The target is Sigma-70 region 4 type 2 from Haliscomenobacter hydrossis, possibly a single domain of the protein: MINHFRRGKAQPQSDDLSLASELPGEAFDPATQQMVEYVQELIKTSLSEEDQLIMRLRAIEDYTYQEIADIMGMPIDTVSTRIHRARRILRNKI

The starting design is a 71-residue minibinder: QESKAIARAADILFLAIVLYEIAKENGVDEEIFKIVQQMYENVEKLLSGSSKAAKKILKKLKKKLKKLKKN

Folding the sequences together gives this model.
């Protein structure tokens, strides 16, 4: 039963200068916490890092598809295809 | 610490937006929309009292909350 994952578990170093300031957000209720963890893991395992970045640029920064194309150095049609494919993948698993 | 709160808020906001859009495309699921609302509210609290960078995220968040609450 006891198997140590000595590799792959990089311990976040606790040398930040901040004294233990609590993050202000409250804990989620159990259903929300489970969903957050599920979706986070799903994105990580189902989408490339590049597709995750494209999705963040669209979702959080509200860049247009053309702006994302310019940022990423790819054709606008490629941006569109990758966003729709990423959404389809996630939709099939949520 | 402020930078950790901003980073976590951005992560949670991204997850919430993705979840909302998927739920909307799959049809209305009231339980998922309640989860998304809780996530948005958590982001708002994480960014409370935060810097100018957080202000941009808060502005977007207010728009998202308004959309979620429309009849």
């Amino acid at each position: 039963m006891i198997n140590h994952f000595r590799r792959g578990k990089a311990q976040p170093q606790s040398d930040d200068l901040s004294l233990a300031s609590e993050l202000p957000g409250e804990a989620f209720d159990p259903a929300t916490q489970q969903m957050v963890e599920y979706v986070q893991e799903l994105i990580k395992t189902s989408l490339s890092e590049e597709d995750q970045l494209i999705m963040r640029l669209r979702a959080i920064e509200d860049y247009t598809y053309q702006e994302i194309a310019d940022i990423m150095g790819m054709p606008i049609d490629t941006v569109s295809t990758r966003i729709h494919r990423a959404r389809r993948i996630l939709r099939n698993k949520i | 610490q402020e930078s950790k709160a901003i980073a976590r808020a951005a992560d949670i906001l991204f997850l919430a937006i993705v979840l909302y859009e998927i739920a909307k495309e799959n049809g209305v699921d009231e339980e998922i929309f309640k989860i998304v609302q809780q996530m948005y509210e958590n982001v708002e609290k994480l960014l409370s009292g935060s810097s100018k960078a957080a202000k941009k995220i808060l502005k977007k968040l207010k728009k998202k909350l308004k959309k979620l609450k429309k009849n």

The site combines a hydrophobic helical surface on the target (Met35, Val39, Ile43, Met55, Ala59, Ile60), the nearby Arg56, Arg87 and Arg91, and a loop carrying Phe28. The binder's first helix lies along the helical surface, its second meets the loop, and its third reaches the target's Glu61 and Asp62. Each step alters the incumbent, the best binder so far. Nothing here has been made or assayed, and all structures and binding effects are computed.

## Step 1

Replacing arginine 8 with valine is predicted to be strongly unfavorable for binding. The first-helix arginine only brushes target Leu23 and Phe28, and valine instead grazes Val36 and Gln40. The binder shifts, gaining some contacts while its Ile12 leaves target Phe28 and its Phe14 leaves Ala59 and Ile60. A short, branched side chain may seat this helix differently.

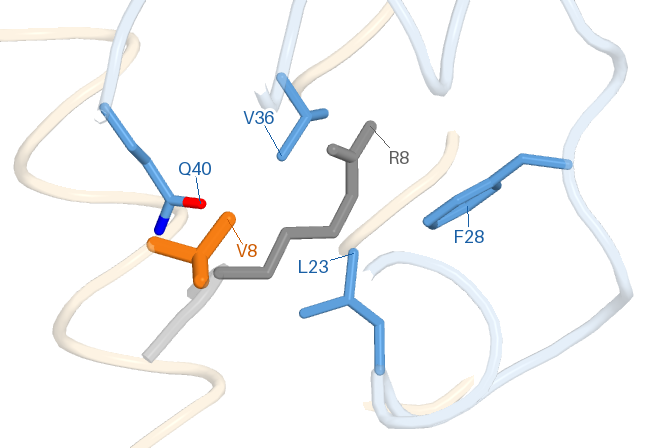
Arginine 8 (gray) to valine (orange), with target Leu23, Phe28, Val36 and Gln40 (blue). In every panel, a dashed line is a polar contact in that particular model; a bond that most other predictions lack is treated as absent in the text.

## Step 2

After leucine 19 to glutamate and lysine 45 to alanine, the modelled binder holds the target far more loosely than the incumbent does. No reliable placement emerges. In the incumbent, Leu19 rests against target Met35 and Ile94, and Lys45 forms a salt bridge with target Glu26. Burying a charge among hydrophobic residues is a plausible cause, though the replacements are not separated.

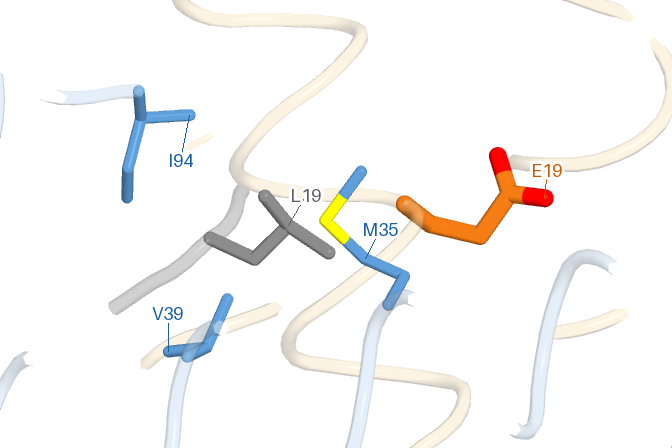
Leucine 19 to glutamate, laid onto the earlier pose, with target Met35, Val39 and Ile94.

## Step 3

With arginine 8 to methionine and asparagine 42 to histidine, predicted binding ends up about as good as before. Methionine reaches the target's Leu19. Histidine, in the second helix, keeps the contact with target Phe28 but loses the hydrogen bond to the Glu26 backbone. Alongside step 1, this suggests that length and flexibility matter more than charge at position 8.

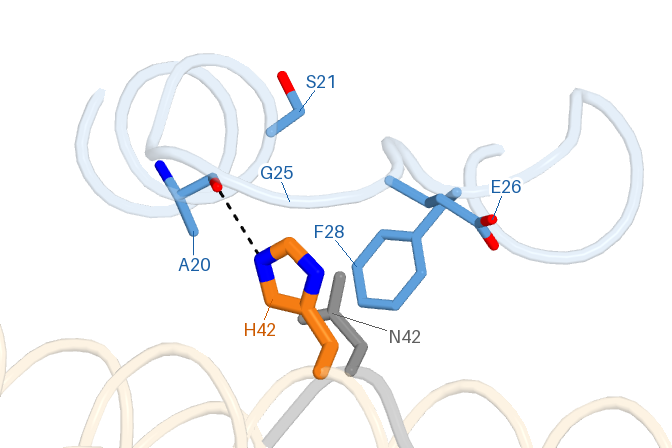
Asparagine 42 to histidine, with target Gly25, Glu26 and Phe28.

## Step 4

Aspartate 11 to glutamate, together with serine 50 to aspartate, has a favorable computed effect on binding. Glu11 retains the salt bridge to target Arg56, perhaps more comfortably given its extra methylene. Position 50, in a binder loop, makes no lasting target contact before or after. The contacts do not show which replacement helps, and both enter the new incumbent.

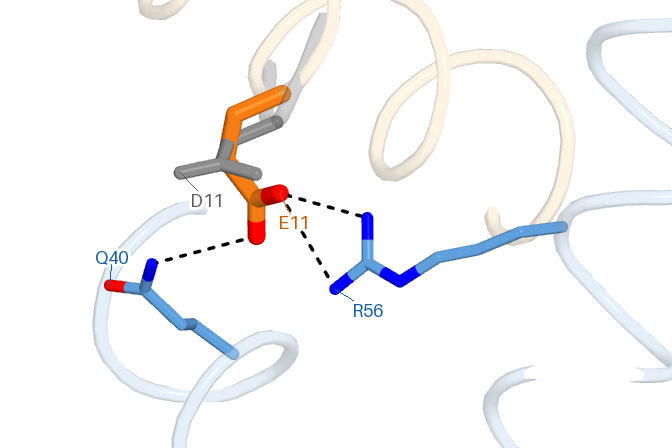
Aspartate 11 to glutamate, with target Gln40 and Arg56.

## Step 5

After leucine 19 to isoleucine and glutamate 25 to tyrosine, the predicted hold is looser than the incumbent's. Isoleucine keeps target Met35 but trades Ile94 for Val39. Tyrosine lies against target Arg91 without glutamate's salt bridge, and binder Asn26 loses touch with that arginine. Either replacement could be disturbing this end of the first helix.

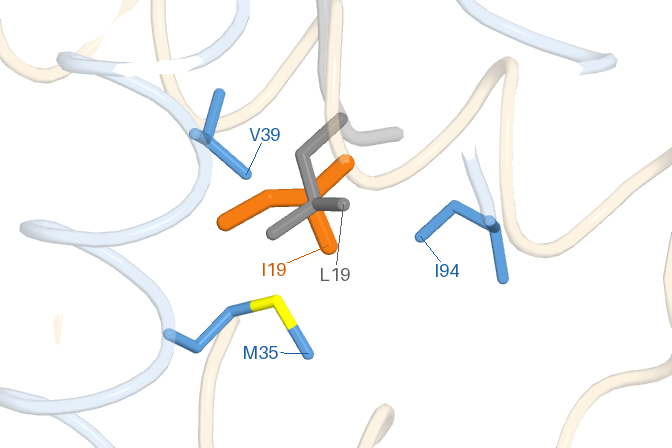
Leucine 19 to isoleucine, with target Met35, Val39 and Ile94.

## Step 6

As for leucine 13 to valine, the binder is expected to bind worse. Both side chains touch target Ile60, and binder Val18 even gains a contact with Ile43, so the contacts do not explain the decline. Valine's shorter reach or lower helix propensity may contribute.

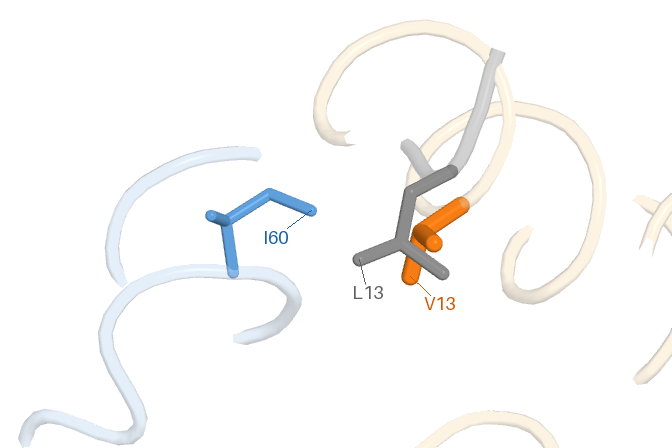
Leucine 13 to valine, with target Ile60.

## Step 7

Asparagine 26 to aspartate is computed to be highly unfavorable for binding. Asparagine, late in the first helix, sits against target Arg91, whereas aspartate makes no persistent contact despite its complementary charge. A carboxylate costs more to desolvate and cannot donate hydrogen bonds, which may make it a poor substitute for the amide.

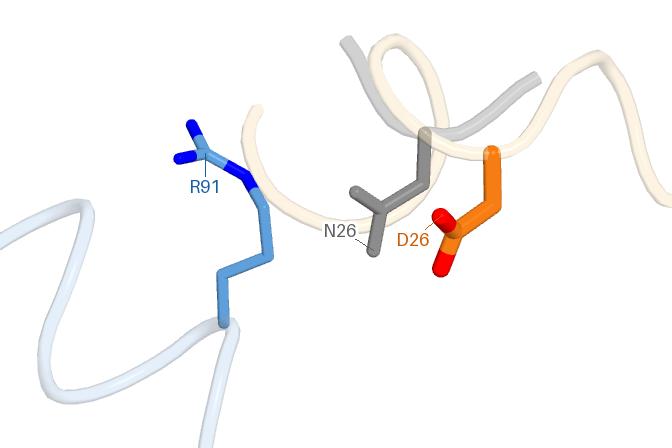
Asparagine 26 to aspartate, with target Arg91.

## Step 8

After isoleucine 22 to alanine, the modelled binder grips the target more tightly than the incumbent does. Alanine gives up target Leu90 but keeps Arg91 and Ile94. Binder Val18 now reaches Leu90, and binder Asn26 gains a hydrogen bond to the Arg91 backbone. The smaller side chain probably lets the first helix settle closer. This variant becomes the incumbent.

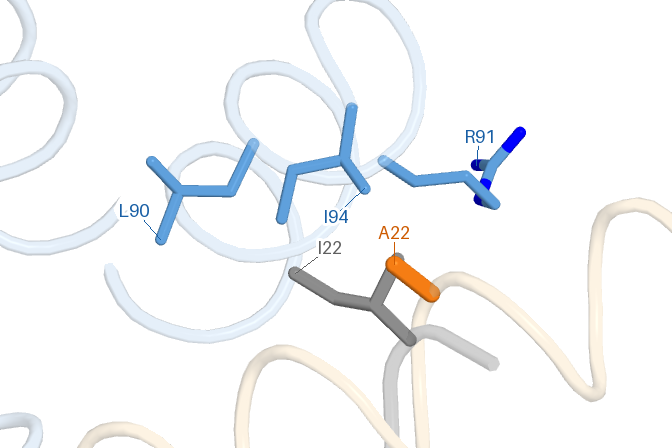
Isoleucine 22 to alanine, with target Leu90, Arg91 and Ile94.

## Step 9

With phenylalanine 14 to tyrosine, predicted binding ends up worse. The phenyl ring sits among target Ile43, Met55, Arg56, Ala59 and Ile60, and tyrosine loses both isoleucines. The binder shifts, gaining contacts with target Arg87 while its Val18 leaves Leu90 and its Leu19 leaves Met35. This largely hydrophobic pocket apparently has trouble accommodating a hydroxyl.

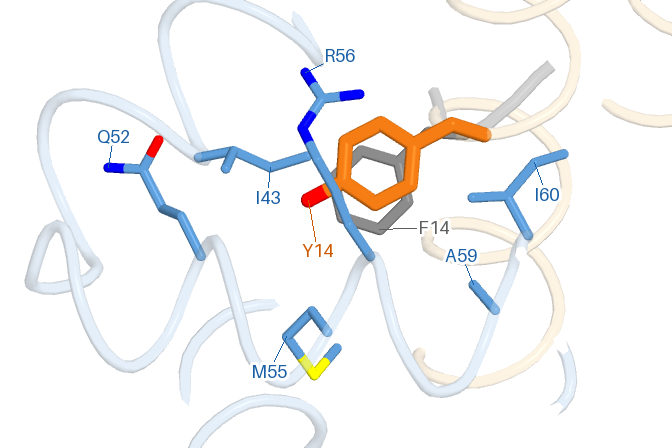
Phenylalanine 14 to tyrosine, with target Ile43, Met55, Arg56, Ala59 and Ile60.

## Step 10

Glutamate 21 to aspartate, paired with glutamine 38 to asparagine, is predicted to be neutral for binding. The shorter acid loses the salt bridge to target Arg87, which therefore seems dispensable. Asn38, in the second helix, keeps hydrogen bonds to target Asp29 and Thr32, but gives up the bond to the Asp29 backbone and the packing against Phe28 and Thr32. The incumbent stands.

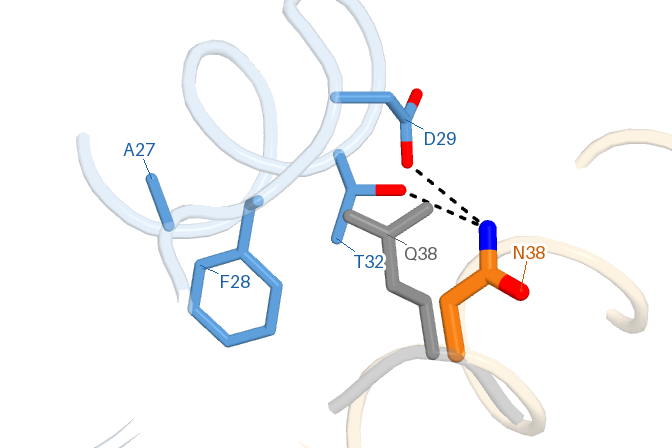
Glutamine 38 to asparagine, with target Phe28, Asp29 and Thr32.

## Step 11

After leucine 15 to phenylalanine and lysine 60 to isoleucine, the computed hold is looser than the incumbent's. Phenylalanine adds target Ile43 to leucine's partners, Val39 and Gln40, but binder Glu11 loses its salt bridge to Arg56. In the third helix, isoleucine forfeits lysine's hydrogen bond to the target Ala59 backbone and salt bridge to Asp62, although binder Lys63 takes over the latter. Crowding, lost polar contacts or both may be responsible.

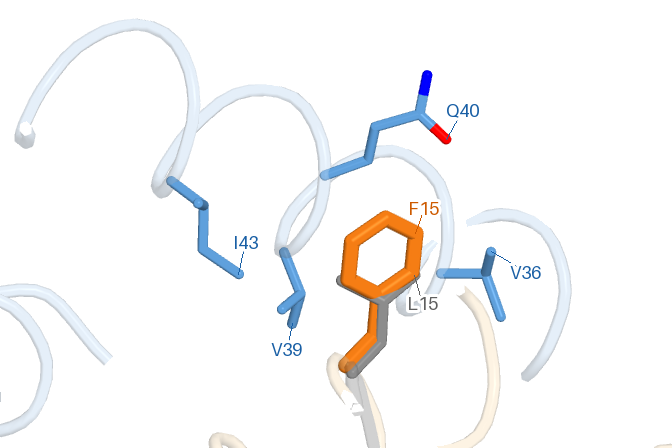
Leucine 15 to phenylalanine, with target Val36, Val39, Gln40 and Ile43.

## Step 12

As for valine 18 to isoleucine, the binder is expected to bind about as well as before. Both residues touch target Ile43 and Leu90. This hydrophobic patch seems to have room for another methylene without rewarding it, and valine stays.

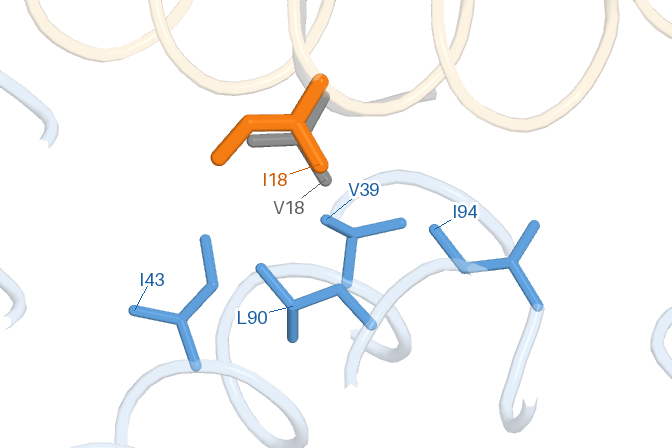
Valine 18 to isoleucine, with target Val39, Ile43, Leu90 and Ile94.

## Step 13

Glutamine 38 to isoleucine, combined with asparagine 42 to isoleucine, has a strongly unfavorable predicted effect on binding. Both isoleucines contact target Phe28, but the hydrogen bonds from position 38 to Asp29 and Thr32 disappear. A new salt bridge between binder Arg8 and target Glu22 does not compensate. The lost hydrogen bonds are a likely cause, although position 42 may share the blame.

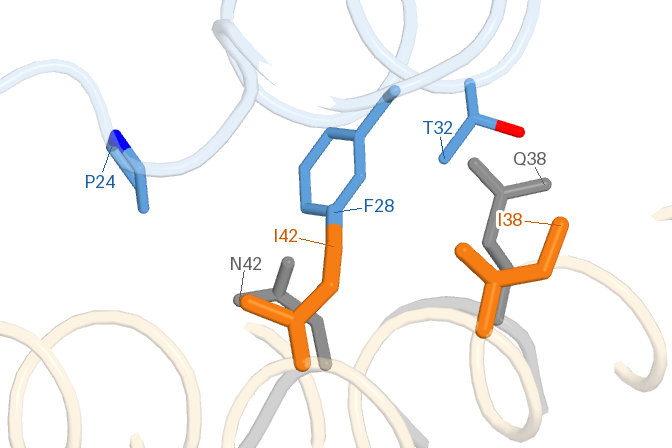
Glutamine 38 and asparagine 42 to isoleucine, with the old binder laid onto the new pose beside target Pro24, Phe28 and Thr32.

## Step 14

After leucine 15 to isoleucine and glutamate 25 to leucine, the modelled binder holds on about as tightly as the incumbent. Ile15 keeps target Val39 and Gln40 and adds Val36. Leu25 lies against target Arg91, as the incumbent's glutamate now does without a salt bridge. Aliphatic side chains appear to suffice at both positions, but neither replacement is kept.

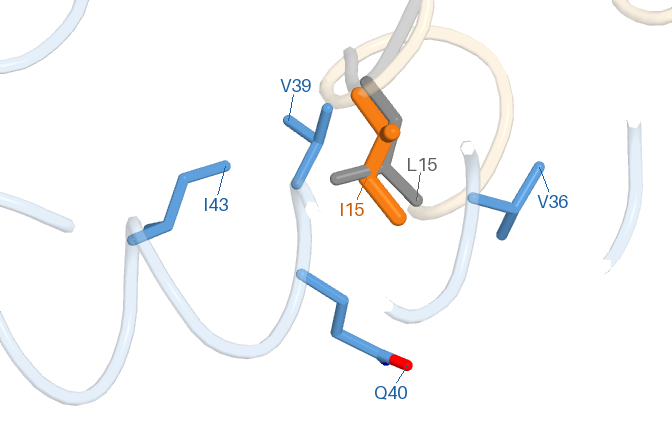
Leucine 15 to isoleucine, with target Val36, Val39, Gln40 and Ile43.

## Step 15

With lysine 56 to tyrosine, predicted binding ends up much as before. The third-helix lysine forms a salt bridge with target Glu61 and a hydrogen bond to its backbone, whereas tyrosine only skims that residue. These interactions may be worth little in competition with water. Lysine stays.

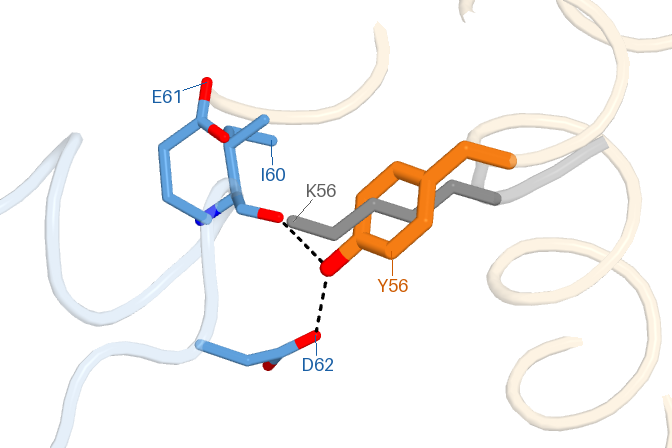
Lysine 56 to tyrosine, with target Ile60, Glu61 and Asp62.

## Step 16

Glutamine 38 to asparagine, this time alone, is computed to be neutral for binding. As in step 10, hydrogen bonds to target Asp29 and Thr32 survive while the backbone bond and the packing are lost. Together with step 13, this suggests that the amide matters more than its reach. Glutamine is retained.

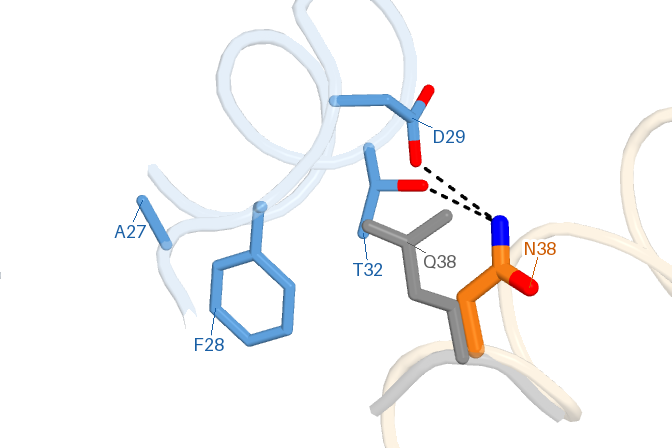
Glutamine 38 to asparagine, with target Ala27, Phe28, Asp29 and Thr32.

## Step 17

After lysine 45 to arginine, the predicted hold roughly matches the incumbent's. The second-helix lysine touches Gly25 in the target loop, and arginine finds no stable partner. That contact seems to contribute little, and the incumbent is unchanged.

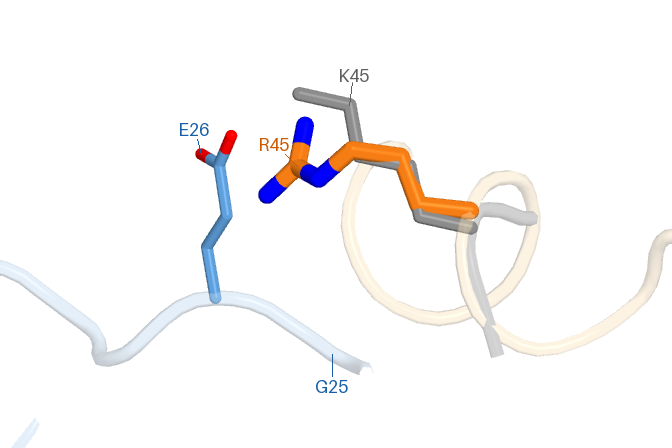
Lysine 45 to arginine, with target Gly25 and Glu26.

## Step 18

As for leucine 15 to phenylalanine with isoleucine 35 to valine, the binder is expected to bind much worse. The complex cannot be modelled reliably, so the new contacts are unknown. In the incumbent, Leu15 meets target Val39 and Gln40, and Ile35 meets target Thr32 and Met35. Both variants carrying Phe15 fare poorly, hinting that the ring is too bulky, but neither isolates it.

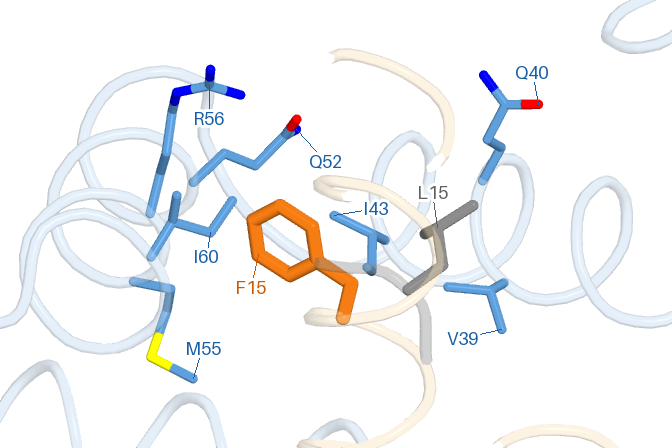
Leucine 15 to phenylalanine, with target Val39, Gln40 and Ile43.

The best design overall is that of step 8, carrying aspartate 11 to glutamate, isoleucine 22 to alanine and serine 50 to aspartate. It is predicted to bind better than the start, with a confidently modelled interface: QESKAIARAAEILFLAIVLYEAAKENGVDEEIFKIVQQMYENVEKLLSGDSKAAKKILKKLKKKLKKLKKN

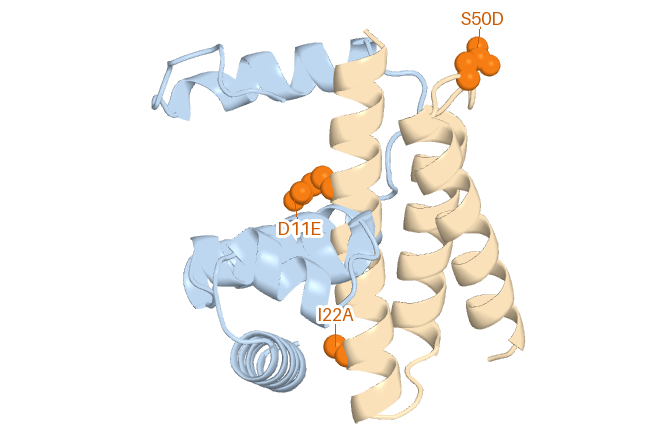
The final complex, with the target pale blue, the binder pale orange and side chains that differ from the start as orange spheres.

The predictions favor a closely fitted hydrophobic face on the binder's first helix. It places phenylalanine at 14 in the pocket between target Ile43 and Ile60, leucine at 13 and 19, medium aliphatic residues at 15 and 18, and a small alanine at 22 against target Arg91 and Ile94. Around it, they favor a long side chain at binder position 8, glutamate at 11 facing target Arg56 (tested only alongside binder Asp50), asparagine at 26 beside target Arg91, and an amide at 38 for target Asp29 and Thr32. The binder's contacts from positions 21, 45 and 56 appear expendable.

The predictions argue against valine at binder position 8 or 13, tyrosine at 14 and aspartate at 26. On the weaker evidence of paired replacements, they also discourage an aromatic ring at 15, a charge at 19 and isoleucines at 38 and 42.